A nanobody against a halobacterial universal stress protein

The target was a universal stress protein from Halobacteria, or possibly one domain of it. The site consisted of loops and neighbouring helix and strand residues, mixing charged side chains with aromatic and aliphatic ones.

Target sequence: MYPVLVAVDRSETRARHQAEFVAGLPNATSEVEATVLYVFPHQDYSGAPQHAFEEIEAAVAAADTLEAAGVPVNRVAEGGEVASTILEHAAEVDAEMIVLGGRKRSGVAKVLMGSTAMDVLVSAERPVTVTG

Starting nanobody: EVQLVESGGGLVQPGGSLRLSCAASGFTLSDYAMAWFRQAPGKEREFVAESLSPNRRYYGASVVGRFTMSRDDSKNTVYLQMNSLRAEDTAVYYCAAIDLESIDPDYDYWGQGTLVTVSS

Predicted structure:
């Protein structure tokens, strides 16, 4: 199995693009196991069970896209600091890759990364992919 | 330019109800995550509620079951219905917004706040 952590934010469009990238990986249906993670970026009580993964439209869109493509999906929602929570879960599942979303800047052929993506990229000890 | 203006705060007795409004301008609600936060004197700002879409909301543990967030897209306004109010709900309540396409988790836009006092 090739574990992949897909860390989605509030954007449904970005989440779908991240999921499509993973679904397009070689042998995705037979070898990839995806974890779709949404991090609530405020420190309410430590769990998001009452906030349930199913209430996050972007997260559901990514998970549904992967499942429709035949990729096994673990659905995770957690509260905390976004970058550290992403890194912690990547370690927990021993992810071969972390997939983050970026935003193309209008009129310029480049992908913008937020401070969260930069923090993950600098600290990760595994491949990080930023989809555009 | 995005602007958020809260209203509806005031003095209310324990067990009472109050409805806060946040009038938004400069954007369409459907493109934004909208939230309520509160800050009591001498305390850190606390998450109250967030709405990512008209039908999806989540709440802080201290208010779940008592507070309901809603939105009226035709008036570009969000609401916070506060029921079964307690003394510990006394705070300045802030409306906040961030573009759903933002790559940052922190809210960009904040209102000036409206004071809610729950007292006998």
């Amino acid at each position: 199995m090739y574990p992949v952590l897909v860390a989605v934010d509030r954007s449904e469009t970005r989440a779908r693009h991240q999921a499509e990238f993973v679904a397009g990986l070689p042998n995705a249906t037979s070898e990839v196991e995806a974890t779709v993670l949404y991090v609530f970026p405020h420190q309410d009580y430590s769990g998001a069970p009452q906030h349930a993964f199913e209430e996050i439209e972007a997260a559901v869109a990514a998970a549904d896209t992967l499942e429709a493509a035949g990729v096994p999906v673990n659905r995770v929602a957690e509260g905390g600091e976004v970058a550290s929570t992403i890194l912690e879960h990547a370690a927990e599942v021993d992810a071969e890759m972390i997939v983050l979303g970026g935003r193309k800047r209008s009129g310029v052929a480049k992908v913008l990364m937020g401070s969260t993506a930069m923090d993950v990229l600098v600290s990760a000890e595994r491949p990080v992919t930023v989809t555009g | 330019e995005v602007q958020l203006v809260e209203s509806g705060g005031g003095l209310v007795q324990p067990g009472g109800s109050l409805r806060l409004s946040c009038a938004a301008s400069g954007f369409t609600l459907s493109d934004y995550a909208m939230a309520w936060f509160r800050q009591a004197p001498g305390k850190e700002r606390e998450f109250v509620a967030e709405s990512l879409s008209p039908n999806r909301r989540y709440y802080g543990a201290s208010v779940v079951g008592r507070f309901t967030m809603s939105r009226d897209d035709s008036k570009n306004t969000v609401y916070l219905q506060m029921n079964s109010l307690r003394a510990e709900d006394t705070a300045v309540y802030y409306c906040a917004a961030i573009d759903l396409e933002s790559i940052d988790p922190d809210y960009d836009y904040w209102g000036q706040g409206t004071l809610v006092t729950v007292s006998s």

All structures and outcomes here were computed, not measured. Numbering is sequential along each chain and follows no antibody scheme. Each trial made swaps in the incumbent, the best nanobody so far. Residues belong to the nanobody unless marked as the target's.

Trial 1 combined A33→E, Y59→Q and I103→A. A33 in CDR1 grazed target R10, the backbone of Y59 in CDR2 hydrogen-bonded to target H51, and I103 in CDR3 lay against target L112, M113 and G114. Computed binding went down sharply. No reliable pose emerged, so the cause remained unclear.

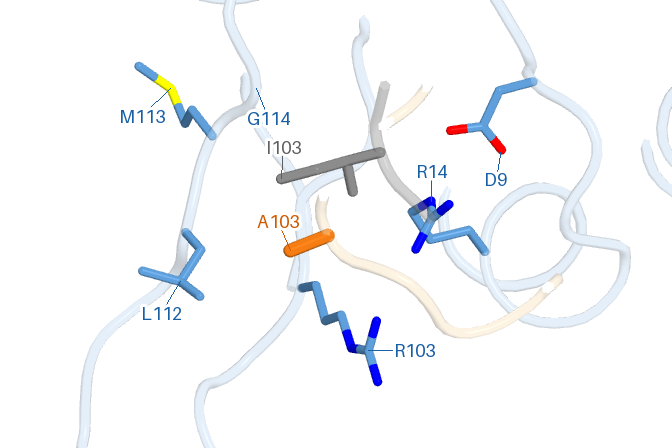
I103→A overlaid on the earlier pose near target L112, M113 and G114, with the old side chain gray, the new one orange and target residues blue. These views use one predicted model apiece and draw its polar contacts as dashes; the text counts only contacts that most of the models share.

Trial 2 made E50→R and Y58→F in CDR2. E50 formed a salt bridge with target R10, and Y58 rested on target F40 and H51. The pair was predicted to be very harmful, and the nanobody could not be placed with confidence. Repulsion between the new arginine and target R10 was a plausible cause.

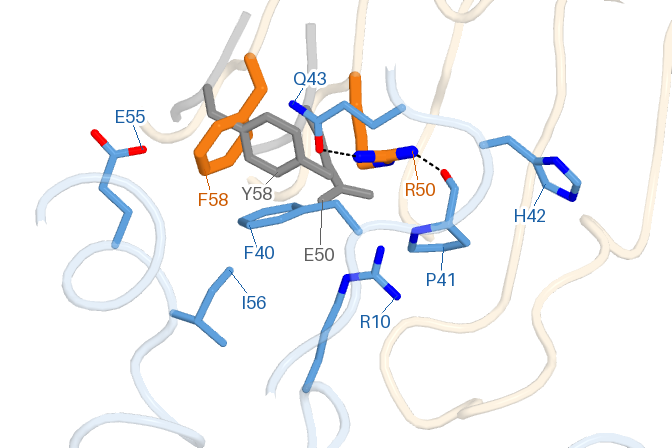
Y58→F and E50→R, with target R10, F40 and H42.

Trial 3 paired L52→M with E101→A. L52 in CDR2 touched target R10 and I56, while E101 in CDR3 hydrogen-bonded to target S11 and held target R14 through a salt bridge and a backbone hydrogen bond. The modelled interface deteriorated badly, leaving no dependable pose. Alanine cannot pair with arginine, which may have contributed.

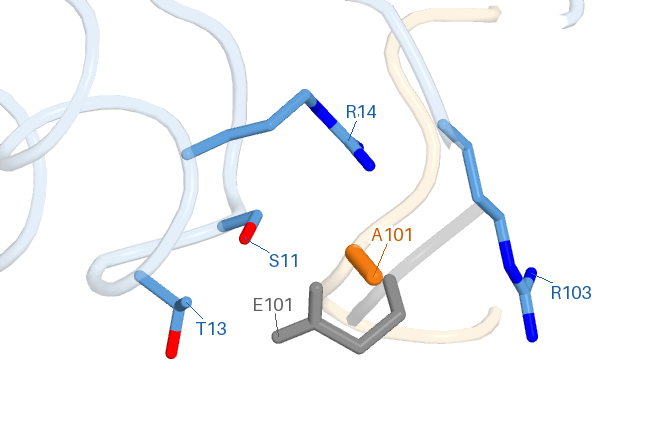
E101→A overlaid on the earlier pose, with target S11 and R14.

Trial 4 combined Y58→F with D99→E. Y58 lay on target F40 and H51, and D99 in CDR3 had no lasting contact. Computed binding went up, and this design became the incumbent. F58 sat against target F40, E55 and I56, while E99 formed a salt bridge with target R103. Glutamate's extra methylene probably supplied the reach, and phenylalanine may have suited the partly nonpolar patch, but neither swap was tested alone.

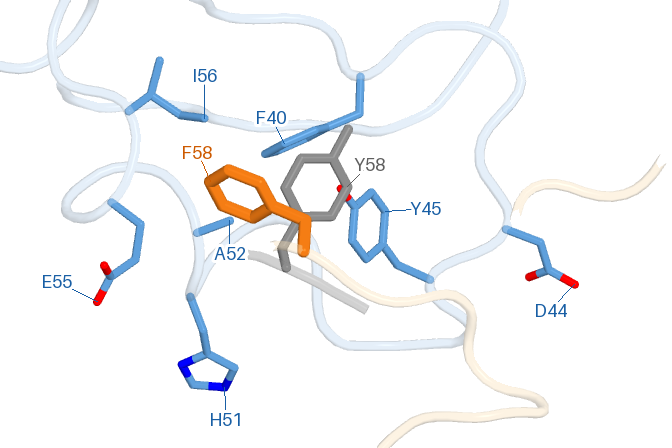
Y58→F, with target F40, H51, E55 and I56.

Trial 5 made L52→W and Y59→D. In the new incumbent, L52 touched target R10 and Y59 had no steady partner. The swaps were predicted to be strongly harmful. With no credible pose, there were no contacts to explain why.

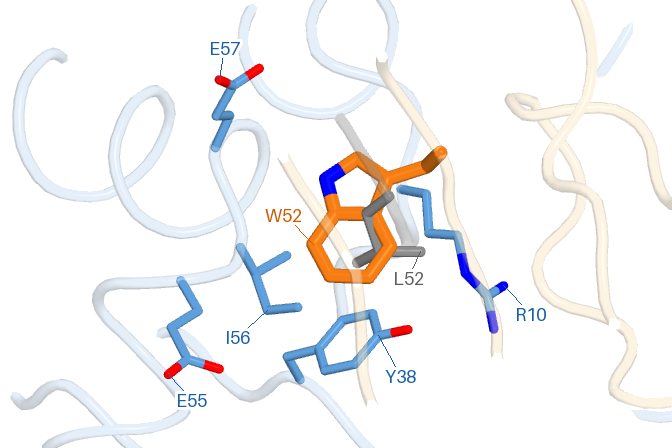
L52→W, with target R10, Y38 and I56.

Trial 6 tried F58→L and L100→Y. F58 contacted target F40, E55 and I56, and L100 in CDR3 leaned on target R10. Computed binding went far down, and the placement became uncertain. Leucine may have covered the patch less well than a flat ring, or tyrosine may have fitted poorly beside the arginine.

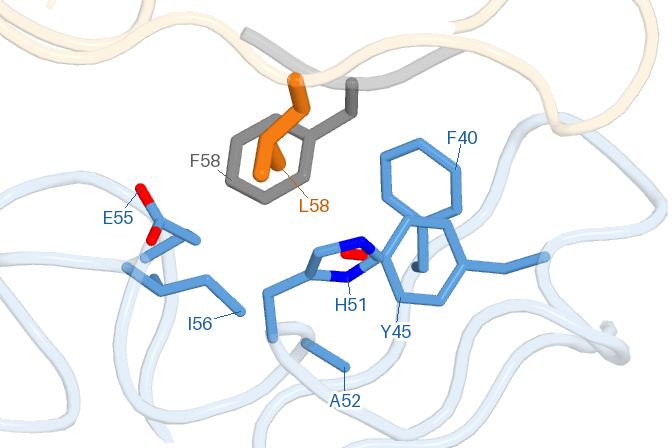
F58→L, with target F40, E55 and I56.

Trial 7 changed CDR3 with S102→W, I103→V and P105→K. The S102 backbone bonded to target R14, and I103 touched target R14 and L112 through G114. P105 sat on target P41 and V82, its backbone bonded to target R10. The modelled interface deteriorated severely and no trustworthy pose remained. Tryptophan's bulk or lysine's charge at a nonpolar spot could have disrupted the loop's fit.

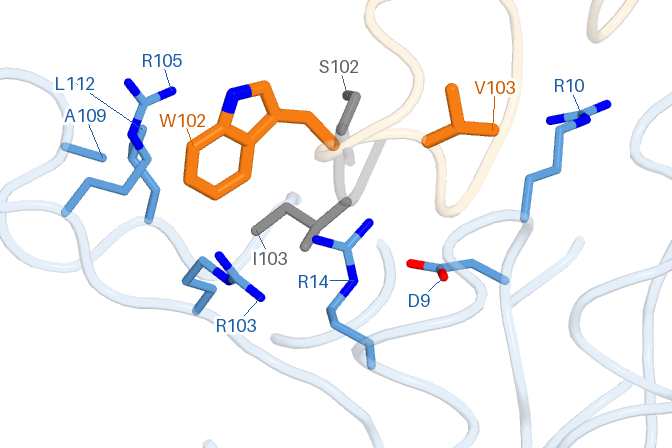
S102→W and I103→V, with target R10, R14 and L112.

Trial 8 combined S53→D, E101→D and D104→N. S53 in CDR2 hydrogen-bonded to target E57, E101 engaged target S11 and R14, and D104 in CDR3 brushed target R10. The set was predicted to be very harmful and gave no reliable complex. Possibly D53 repelled target E57, the shorter D101 missed its partners, or N104 gave up a useful charge near the target's arginines.

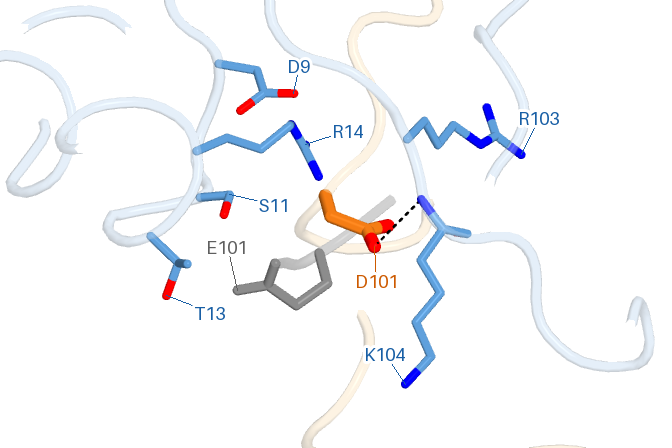
E101→D, with target S11, R14 and R103.

Trial 9 made L29→F, L52→W and I103→P. L29 in CDR1 had no steady contact, L52 touched target R10, and I103 lay against target R14 and L112 through G114. The modelled interface improved, and all three swaps entered the incumbent.

The pose shifted. W52 spanned target R10, Y38 and I56, P103 met target R103, and F29 still had no regular partner. The backbones of Y59 and L100 gained hydrogen bonds to target Q43 and R10 respectively, and framework A61 reached target Q50. In exchange, the salt bridges from E50 to target R10 and from R56 to target E55 disappeared, as did the S53 bond to target E57. Tryptophan's broad ring and a proline-stiffened loop may have favored the new seating. Since L52→W also appeared in trial 5, any benefit from it apparently depended on the accompanying swaps.

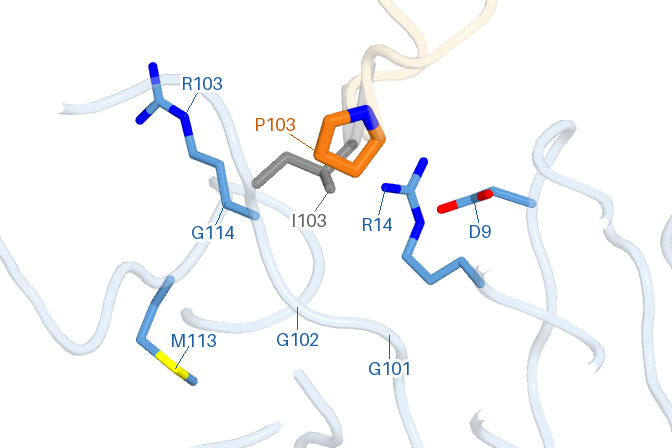
I103→P, with target R14, R103, M113 and G114.

Trial 10 paired E50→T with P105→S. E50 now only grazed target H42, while P105 rested on target P41 and V82 and made a backbone bond to target H42. Computed binding went down steeply. T50 had no stable contact and S105 kept only target P41. The contacts of Y59 with target Q43, A61 with target Q50 and P103 with target R103 also vanished. Losing proline's rigid, nonpolar ring may have loosened the fit, though T50 could have shared the blame.

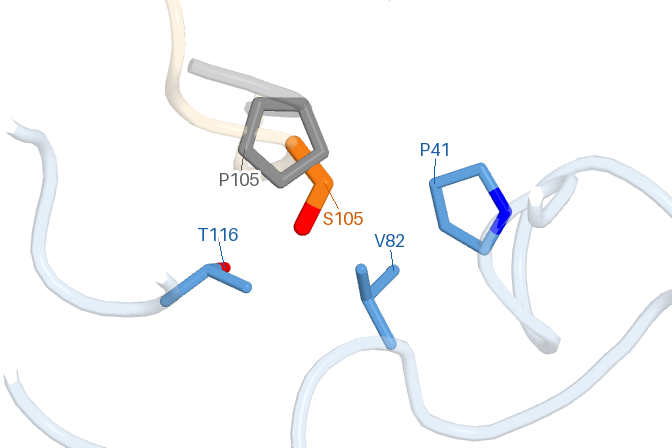
P105→S, with target P41, V82 and T116.

Trial 11 tried W52→S and P103→I. W52 covered target R10, Y38 and I56, and P103 touched target R103. The pair was predicted to be highly harmful, with no convincing pose. Isoleucine had served in earlier incumbents, which cast suspicion on serine's much smaller surface without proving it responsible.

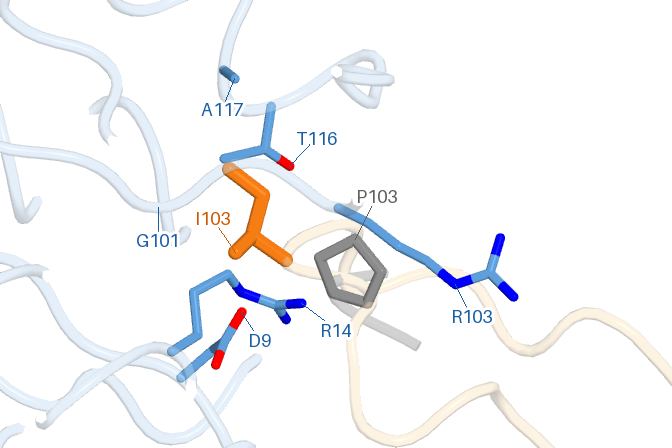
P103→I, with target R14, R103 and T116.

Trial 12 made P54→V in CDR2 and I98→V in CDR3. P54 had no persistent contact, and I98 just reached target R10. The swaps were predicted to be helpful and were carried forward. Contacts at both positions stayed the same, but S102 gained a backbone bond to target R14 and D104 settled against target G114. The effect was perhaps indirect, through loop shape.

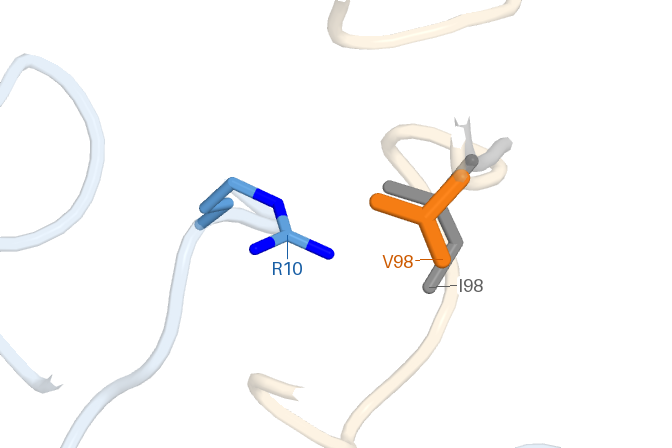
I98→V, with target R10.

Trial 13 combined E50→D with E101→Q. E50 brushed target H42, and E101 engaged target S11 and R14. The modelled interface deteriorated greatly. Q101 kept the hydrogen bonds but lost the salt bridge, and D50 had no steady partner. Framework F47 gained target Q43, while R56, E99 and Y107 lost contacts with target E55, R10 and H42 respectively. Together with trials 3 and 8, this suggested that position 101 needed both charge and length, although it was never changed alone.

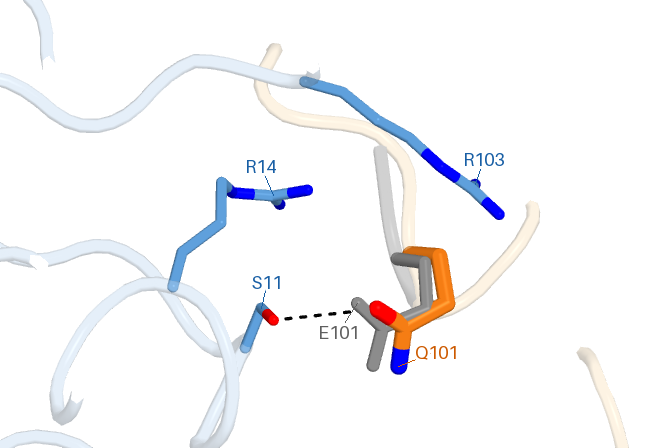
E101→Q, with target S11, R14 and R103.

Trial 14 made V98→I, L100→S and D104→T. V98 grazed target R10, and the L100 backbone bonded to it. D104 lay against target G114 and S115, hydrogen-bonding to that serine's side chain and backbone. Computed binding went down by a wide margin. All three new residues only skimmed target R10, with T104 also brushing target G114. R56 traded its contacts with target E55 for packing against target E57, and E99 lost its backbone bond to target R10. Losing aspartate's bonds to target S115 was a likely contributor.

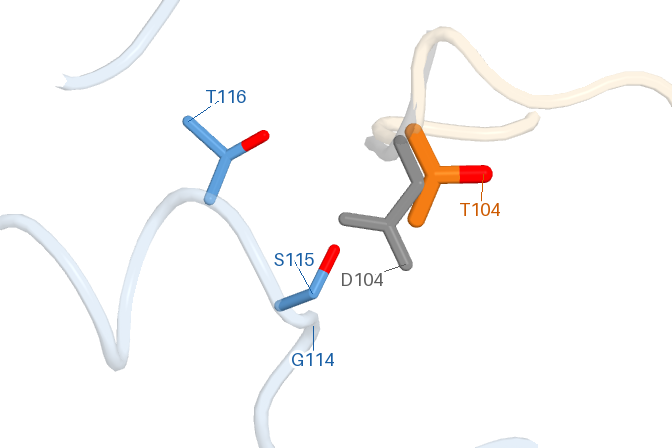
D104→T, with target G114, S115 and T116.

Trial 15 combined R57→H, F58→L and L100→D. R57 in CDR2 lightly touched target H51 and E55, F58 nestled among target F40, H51, E55 and I56, and the L100 backbone bonded to target R10. The set was predicted to be very harmful, and no dependable pose was found. As in trial 6, loss of the ring could not be separated from the swap at position 100.

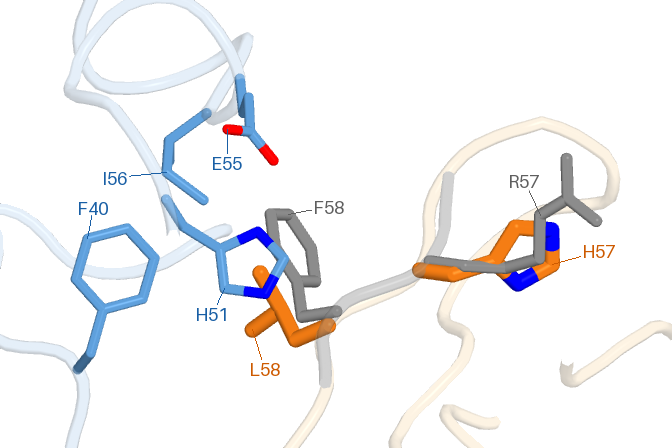
F58→L and R57→H, with target F40, H51, E55 and I56.

The best design came from trial 12 and carried L29→F, L52→W, P54→V, Y58→F, I98→V, D99→E and I103→P. Its computed binding was far above that of the start, and its interface was predicted with moderate confidence.

Final nanobody: EVQLVESGGGLVQPGGSLRLSCAASGFTFSDYAMAWFRQAPGKEREFVAESWSVNRRFYGASVVGRFTMSRDDSKNTVYLQMNSLRAEDTAVYYCAAVELESPDPDYDYWGQGTLVTVSS

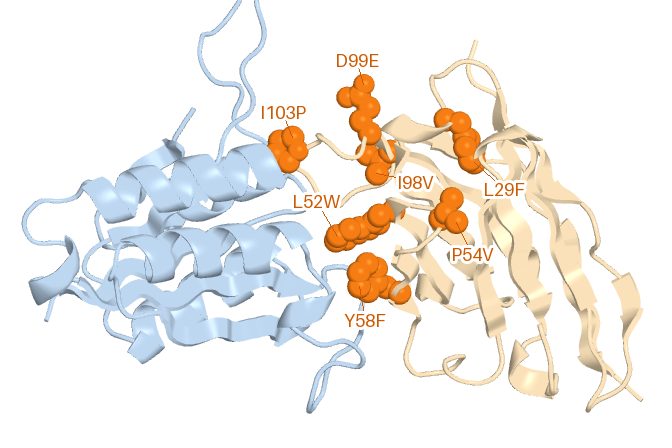
The whole final complex, with the target pale blue, the nanobody pale orange and side chains that differ from the start as orange spheres.

The predictions favored an acidic CDR3 facing the target's arginines. Glutamates at 99 and 101 reached target R103 and R14 respectively, aspartate at 104 bonded to target S115, and the loop's backbone held target R10. Prolines suited position 103, against target R14 and R103, and position 105, against target P41 and V82. In CDR2 the predictions favored aromatic rings, with W52 over target R10, Y38 and I56 and F58 on the patch around target F40. R56 added a salt bridge to target E57, while F37, F47 and Y107 surrounded target H42.

The predictions disfavored designs that shortened or neutralized E101, removed the charge at 104, put serine at 52 or leucine at 58, or replaced E50, Y59, L100 or P105. Because every trial changed several residues, these preferences were inferred from combinations of swaps.